# Reading a Nanobody Interface, One Change at a Time

The binder covers a patch of strands and neighboring loops where exposed aromatic rings sit beside acidic side chains and small polar residues. The patch belongs to a carbohydrate-binding protein from Bacteroidota, and the binder is a nanobody. Every structure and every binding outcome below is computed, not measured in a laboratory.

Target sequence: MSGVQTENCSEGGLNVGWIDAGDWMAYNSINFPASGTYRIEYRVASISGATLSSDLNSGSIQLGQVTIPATGGWQNWTTVSQTVTINAGTYNFGIYAVTGGWNINWFKIYQ

Starting binder sequence: EVQLVESGGGLVQPGGSLRLSCAASGYSISLLVTGWYRQAPGKGREFVAAIFISGSTLYADSVKGRFTISRDNSKNTVYLQMNSLRAEDTAVYYCAASKRGEGYRSYWGQGTQVTVSS

Structure prediction before any mutation:
């Protein structure tokens, strides 16, 4: 991930720390090989809780909002998810910080 | 470097309307995800609305149906049309924007005061 702040992670990954309101992270060339239902998981931490919104192609497709619960610590990771229907294709995947005050360790997309 | 300047705030009666402007310089607004946030005295900063590069929009539930975010690329400006204003809409309103790609840093304006009172 270029241009994001990272820190050592208790789960062995590199996380994106200090996500503030209005931040928007875009990941190029994410392939969805078949049309259908996908589950997107986000490994996140937030002392007070937060909200993210995900999108494809810089907002052309809005995937919805996901609530991040208060986990009590910056590395107290939990997994939150959303279920979405996506047509097959390759997209830029975006994560928008509707509110700030959270970290993300990873996201994973399952079919 | 992206710079954002809000304007259009003021004093308005309940039920009234205002249009806020967020003028950008140093970067094209057409390449930014731009949002409006507000902060009332003694409260935390609250999301109001956002417009994505594609033109798609998000709204906080508290403002849906009353506020409209829009963008004029020729003026490099994002707007917030605020209708049916209520006392609880009183706050300093800020615009914030992020570039595509890295997405880790938002740029913020200095804010414009909106006061709704009789």
């Amino acid at each position: 991930m270029s241009g994001v702040q990272t820190e050592n992670c208790s789960e062995g990954g590199l996380n994106v720390g200090w996500i503030d309101a209005g931040d928007w992270m875009a990941y190029n060339s994410i392939n969805f090989p078949a049309s259908g239902t996908y589950r997107i998981e986000y490994r996140v931490a937030s002392i007070s809780g937060a909200t993210l919104s995900s999108d494809l192609n810089s907002g052309s497709i809005q995937l919805g909002q996901v609530t991040i619960p208060a986990t009590g610590g910056w590395q107290n990771w939990t997994t939150v998810s959303q279920t979405v229907t996506i047509n097959a294709g390759t997209y830029n995947f975006g994560i928008y910080a509707v509110t700030g005050g959270w970290n993300i360790n990873w996201f994973k997309i399952y079919q | 470097e992206v710079q954002l300047v809000e304007s259009g705030g003021g004093l308005v009666q309940p039920g009234g309307s205002l249009r806020l402007s967020c003028a950008a310089s140093g970067y094209s607004i057409s390449l930014l995800v731009t949002g409006w946030y507000r902060q009332a005295p003694g409260k935390g900063r609250e999301f109001v609305a956002a417009i994505f590069i594609s033109g798609s929009t998000l709204y906080a539930d508290s403002v849906k149906g009353r506020f409209t975010i829009s963008r004029d690329n020729s003026k490099n400006t994002v707007y917030l049309q605020m209708n049916s204003l209520r006392a609880e809409d009183t706050a300093v309103y800020y615009c914030a924007a992020s570039k595509r790609g890295e997405g880790y840093r938002s740029y913020w304006g200095q804010g414009t005061q909106v006061t709704v009172s009789s």

Both chains are numbered sequentially, so the binder's numbers will not match standard antibody schemes.

On the target, W24 and Y96 supply the aromatic surface, D23 supplies negative charge, and the loop residues S58 and G59 offer backbone and small side chains. The starting binder meets them with three regions. In CDR1, V33 packs on the target's W24 and Y96. In CDR2, F52 lies across D55, S58, G59 and Y96, while S54 and S56 hydrogen-bond around S58 to Q62. In CDR3, R100 reaches W24 and N28, and S98 and S106 bond near G22. Framework residue Y37 adds hydrogen bonds of its own.

Each round changes the best design so far. Try guessing each outcome from the heading.

## F52->R/S56->F/R105->K

After F52->R/S56->F/R105->K, the binder is predicted to bind far more loosely. The best design so far stays as it was. In CDR2, F52 had packed on the target's D55, S58, G59 and Y96, and S56 had hydrogen-bonded to G59's backbone and to Q62. R105, in CDR3, only grazed D23. The model finds no reliable placement for the variant. Losing the aromatic ring at 52 may contribute, but the three changes cannot be separated.

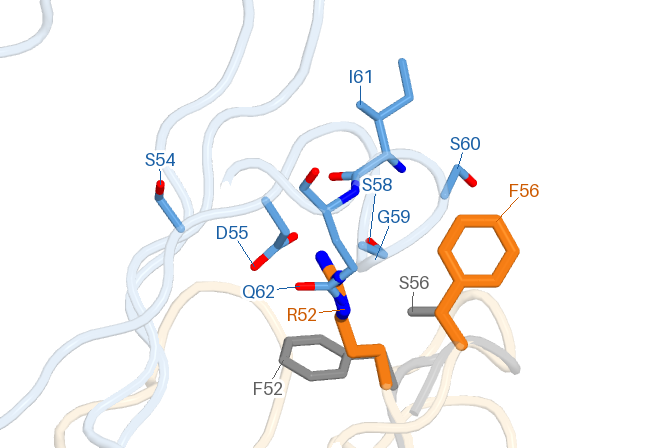
F52->R and S56->F, gray before and orange after, beside the target's D55, S58, G59 and Q62 in blue, with the variant laid onto the earlier pose. Dashes in these pictures mark polar contacts in a single prediction; the discussion ignores those that don't recur across predictions.

## F52->L/G101->A/G103->N/Y104->E

It would seem that F52->L/G101->A/G103->N/Y104->E leaves predicted affinity for the target lower. The starting design is kept. L52 still packs on the target's D55 and G59 but no longer on S58 or Y96. In CDR3, the backbone pairing between G103 and W24 disappears, as does Y104's packing on V4. The binder also shifts, and S98 loses its bond to G22. The smaller, non-aromatic L52 may cover less surface, though this bundle doesn't isolate its effect.

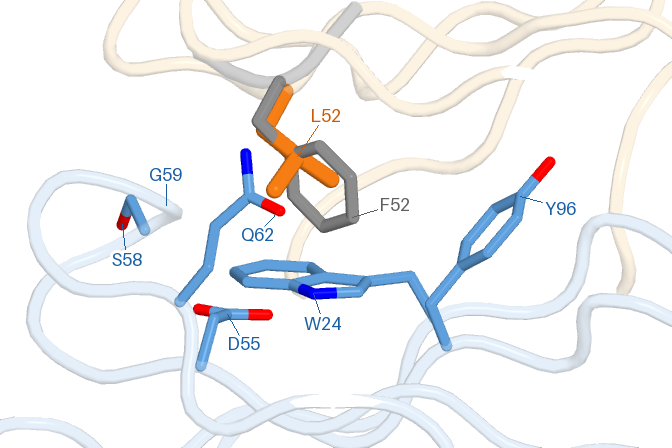
F52->L beside the target's W24, D55, S58, G59 and Y96.

## S106->A

The S106->A variant is predicted to bind the target better, and becomes the best design so far. S106, late in CDR3, had used its side chain to bond with A21's backbone and with D23. A106 gives those up but keeps its packing on G22 and its own backbone bond to D23. Nearby, binder residue Y104 now packs on D23 and pairs backbone to backbone with W24, a role G103 gives up. Perhaps these neighboring gains outweigh the lost polar contacts.

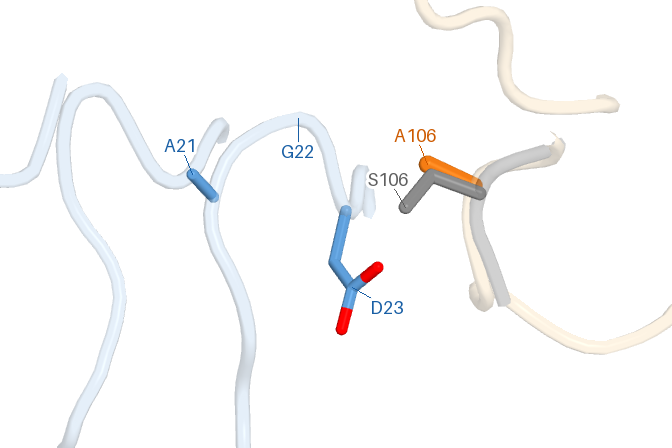
S106->A beside the target's A21, G22 and D23.

## A50->I/F52->I/S54->Y/Y104->L

Swapping in A50->I/F52->I/S54->Y/Y104->L will, by prediction, leave the binder a far weaker binder of the target. The S106->A design is retained. Three changes fall in CDR2, where A50 packs on the target's Y96, F52 covers the ground described earlier, and S54 bonds around S58, G59 and S60. The fourth removes Y104, which packs on V16, D23 and M25. No dependable arrangement emerges for the variant. Two aromatic side chains are lost and two small ones enlarged, so any of these could be to blame.

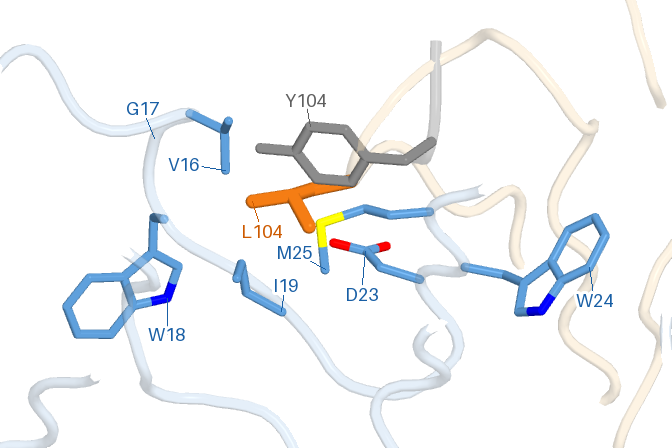
Y104->L beside the target's V16, D23, W24 and M25, with the variant laid onto the earlier pose.

## S54->L/S98->I/Y104->K

Here's my read on S54->L/S98->I/Y104->K: probably a large loss in predicted affinity. Again the best design so far is unchanged. S54 and S98 both use their side chains to bond with target backbone, S54 at G59 and S60, S98 at G22. Leucine and isoleucine cannot make such side-chain bonds, which may matter here. K104 also replaces an aromatic ring with a charged chain. The predicted interface is too uncertain to show which change costs most.

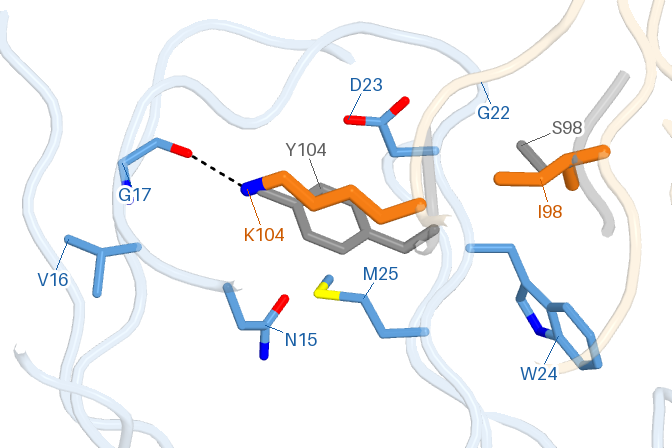
S98->I and Y104->K beside the target's G22, D23, W24 and M25.

## F52->L

Taken on its own, F52->L is predicted to disfavor binding strongly. F52 therefore stays in the best design so far. This round isolates a change seen earlier in a bundle. Phenylalanine packs on the target's D55, S58, G59 and Y96; with leucine, the model no longer commits to an interface. Leucine is also greasy, so hydrophobicity alone seems insufficient. The likely missing ingredient is the flat aromatic ring.

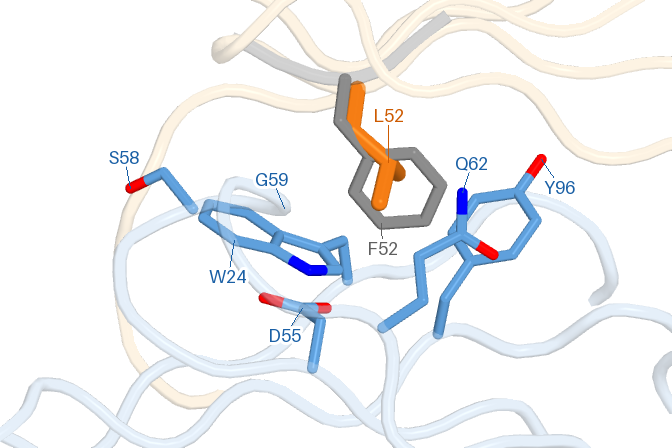
F52->L beside the target's D55, S58, G59 and Y96.

## Y104->F

After Y104->F, the binder is predicted to bind tighter, and this change is carried forward. Y104 had packed on the target's V16, D23 and M25, with its side chain bonding to V16's backbone. F104 drops both V16 contacts but keeps D23, M25 and the backbone pairing with W24. The two side chains differ only by a hydroxyl group, so the ring appears to matter more here than the extra polar bond.

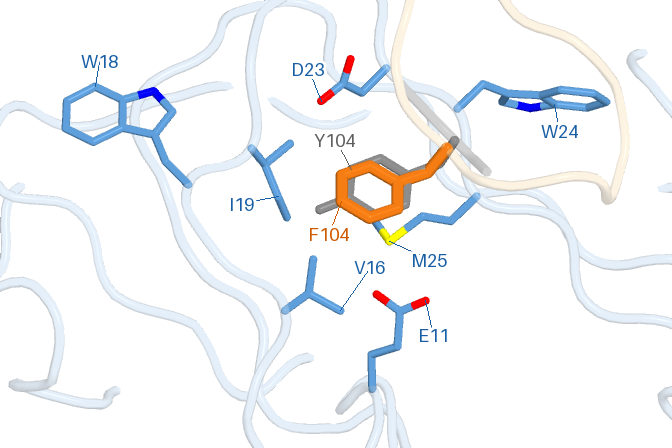
Y104->F beside the target's V16, D23, W24 and M25.

## S54->G/G101->S/F104->Y/A106->V

It would seem that S54->G/G101->S/F104->Y/A106->V leaves predicted affinity for the target lower. The best design so far keeps F104 and A106. G54 retains its backbone pairing with the target's S58 but loses the serine side chain's bonds. Y104 keeps M25 but loses D23 and the pairing with W24, while V106 loses its backbone bond to D23. Since F104->Y reverses the preceding gain, it probably contributes; the other three changes remain unseparated.

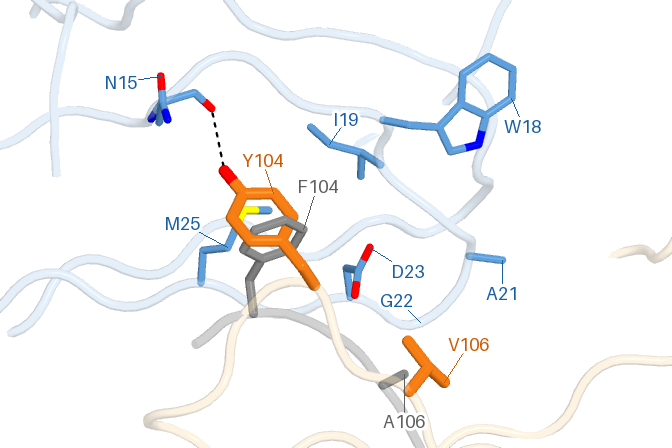
F104->Y and A106->V beside the target's G22, D23 and M25.

## A106->R

The A106->R variant is predicted to bind the target worse, so A106 remains. Arginine does form a salt bridge with the target's D23, as its positive charge would suggest. But the binder's R105 loses its own salt bridge with D23, and F104 loses its backbone pairing with W24. The new charge contact may therefore replace an existing one rather than add to it.

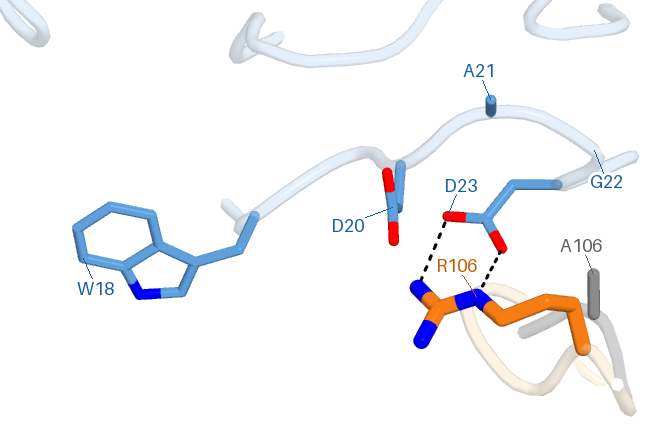
A106->R beside the target's D20, G22 and D23.

## A106->Y

Swapping in A106->Y will, by prediction, leave the binder a far weaker binder of the target. The alanine is kept once more. A106 packs on the target's G22 and makes a backbone bond to D23. With tyrosine, neither contact can be assigned with confidence. Size is the likeliest problem: a large ring has to fit where a single methyl group sat.

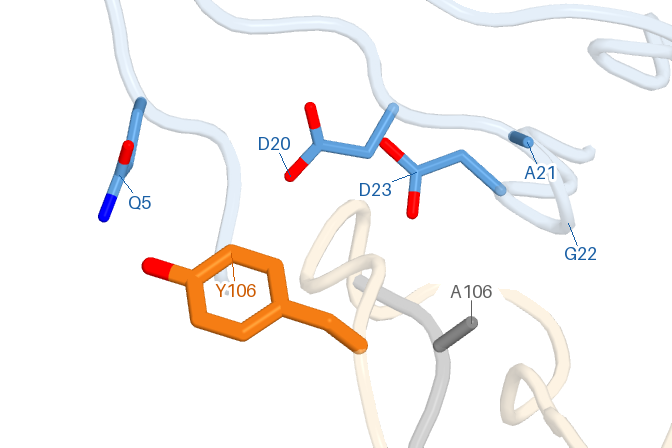
A106->Y beside the target's A21, G22 and D23.

## F104->L

Here's my read on F104->L: probably a loss in predicted affinity. F104 stays in the best design so far. Phenylalanine packs on the target's D23 and M25 and pairs through its backbone with W24. Leucine merely grazes D23 and W24, and the pairing is gone. As a smaller side chain without a ring, it probably fills this part of the surface less well.

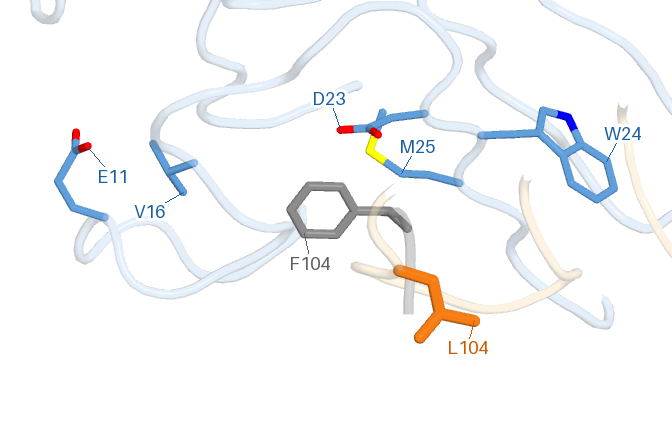
F104->L beside the target's D23, W24 and M25.

## V33->Y

Taken on its own, V33->Y is predicted to disfavor binding strongly. V33 is retained. At first glance the new contacts look attractive: Y33 hydrogen-bonds to the target's W24 and D55 and packs on W24 and S58. However, its packing on Y96 is lost, F52 also lets go of Y96, and I53 no longer packs on W24. The larger side chain may be crowding its CDR2 neighbors.

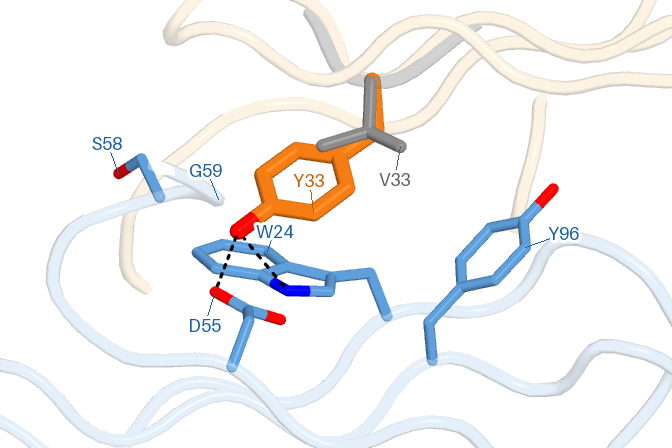
V33->Y beside the target's W24, D55, S58 and Y96.

## S98->R

After S98->R, the binder is predicted to bind far more loosely, and the design reverts to S98. Serine, at the start of CDR3, uses its side chain to bond with the backbone of the target's G22. Arginine loses that bond and packs on W24 instead. A long, charged side chain may suit this position poorly, although the contacts alone don't explain so large a drop.

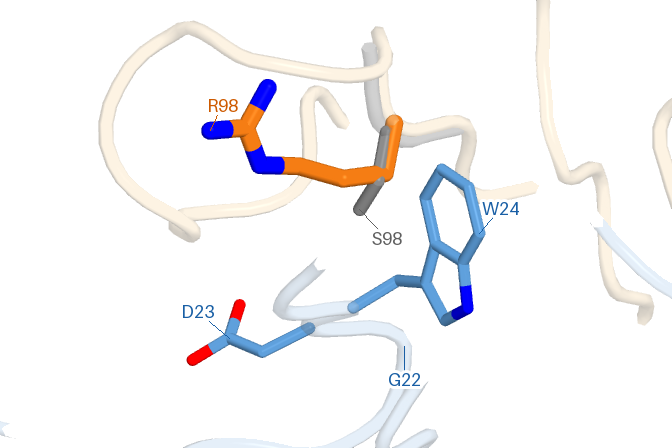
S98->R beside the target's G22, D23 and W24.

## L31->D/V33->L/R100->Y/G103->S

It would seem that L31->D/V33->L/R100->Y/G103->S leaves predicted affinity for the target higher. All four changes are carried forward. L33 keeps V33's packing on the target's W24 and Y96. Y100 keeps R100's contacts with W24 and N92 and adds packing on A26 and N92. Positions 31 and 103 show no steady contact before or after. The added aromatic surface at 100 may help, but no round tests it separately.

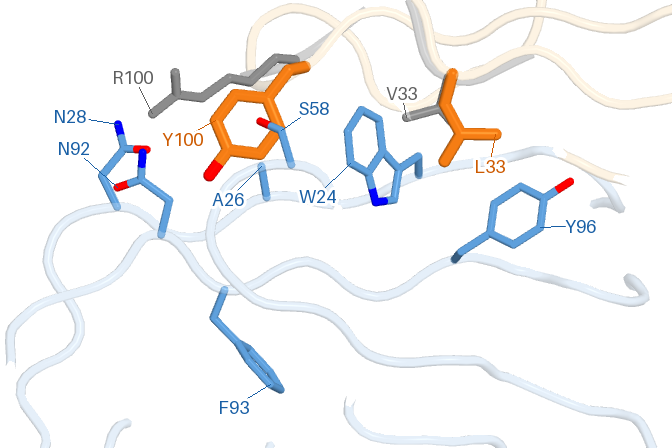
V33->L and R100->Y beside the target's W24, A26, N92 and Y96.

## I29->V/S54->G/E102->P

The I29->V/S54->G/E102->P variant is predicted to bind the target better, and becomes the best design so far. G54 loses the serine side chain's bonds to the target's S58, G59 and S60 but keeps its backbone pairing with S58. Around it, I53 also pairs with S58, and S56 pairs with G59 and packs on Q62. Glycine's small size may help the backbones meet. Positions 29 and 102 touch nothing steadily, so their contribution is unclear.

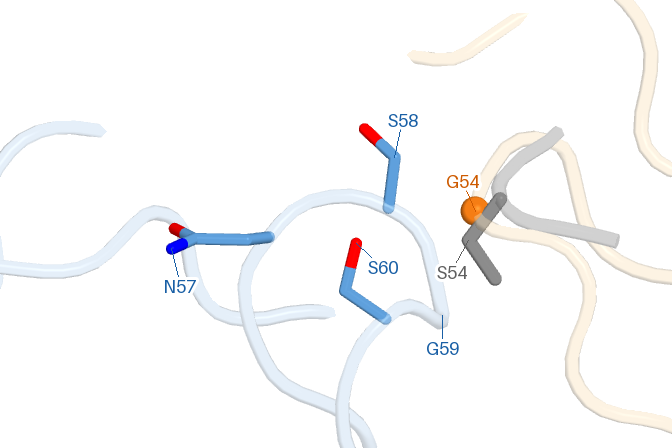
S54->G beside the target's N57, S58, G59 and S60.

## G54->H/P102->T/A106->N

Swapping in G54->H/P102->T/A106->N will, by prediction, leave the binder a far weaker binder of the target. The preceding design stands. H54 gains side-chain contacts with the target's N57, S58 and S60, yet the backbone pairings of 53 and 54 with S58, and of S56 with G59, all vanish. N106 bonds to A21 and D23 but loses A106's backbone bond. Bulk at 54 may disturb the pairing, though the changes came together.

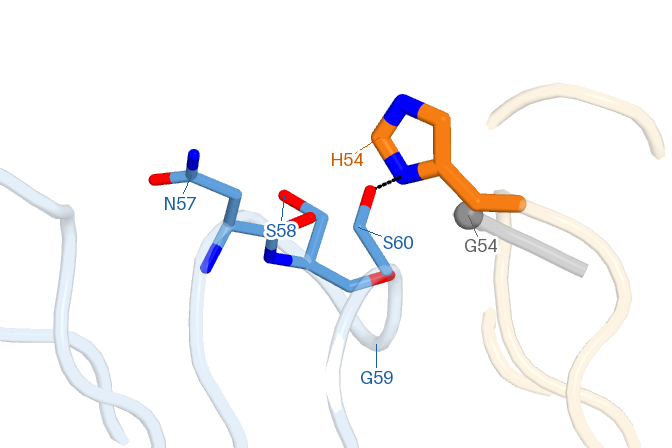
G54->H beside the target's N57, S58, G59 and S60.

## The design that remains

The overall best is the design from the I29->V/S54->G/E102->P round, predicted to bind far better than the starting binder.

Final binder sequence: EVQLVESGGGLVQPGGSLRLSCAASGYSVSDLLTGWYRQAPGKGREFVAAIFIGGSTLYADSVKGRFTISRDNSKNTVYLQMNSLRAEDTAVYYCAASKYGPSFRAYWGQGTQVTVSS

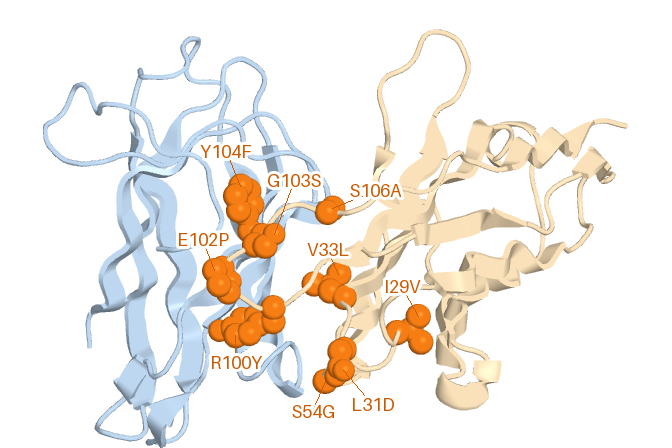
The whole final complex, with the target in pale blue, the binder in pale orange and the side chains that differ from the start as orange spheres.

## What this target wants from a binder

The predictions favor an aromatic side chain at binder position 52, spread over the target's W24, D55, S58, G59, Q62 and Y96. Leucine fares badly there even when tested alone. Position 104 also favors a ring, with phenylalanine ahead of tyrosine and leucine, against D23 and M25.

Position 106 favors alanine beside the target's G22. Serine, arginine and tyrosine each compare poorly with it in single changes, and valine and asparagine appear only in losing bundles. Position 98 is best left as serine, which bonds to G22's backbone; arginine there is predicted to be costly. At position 33, a modest aliphatic side chain seems to suit W24 and Y96, while tyrosine does not; leucine there arrived only within a bundle, so its edge over valine is untested.

Other lessons are more tentative. Tyrosine at 100 and glycine at 54 belong to the final design, but each arrived alongside other changes, and glycine at 54 also appeared in a losing bundle. Framework Y37, never varied, holds several bonds around G22, A97 and V98.

The broader caution is that a new hydrogen bond or salt bridge is not automatically a gain. Before adding bulk or charge, check what the neighboring residues would give up, especially the backbone pairings with W24, S58 and G59.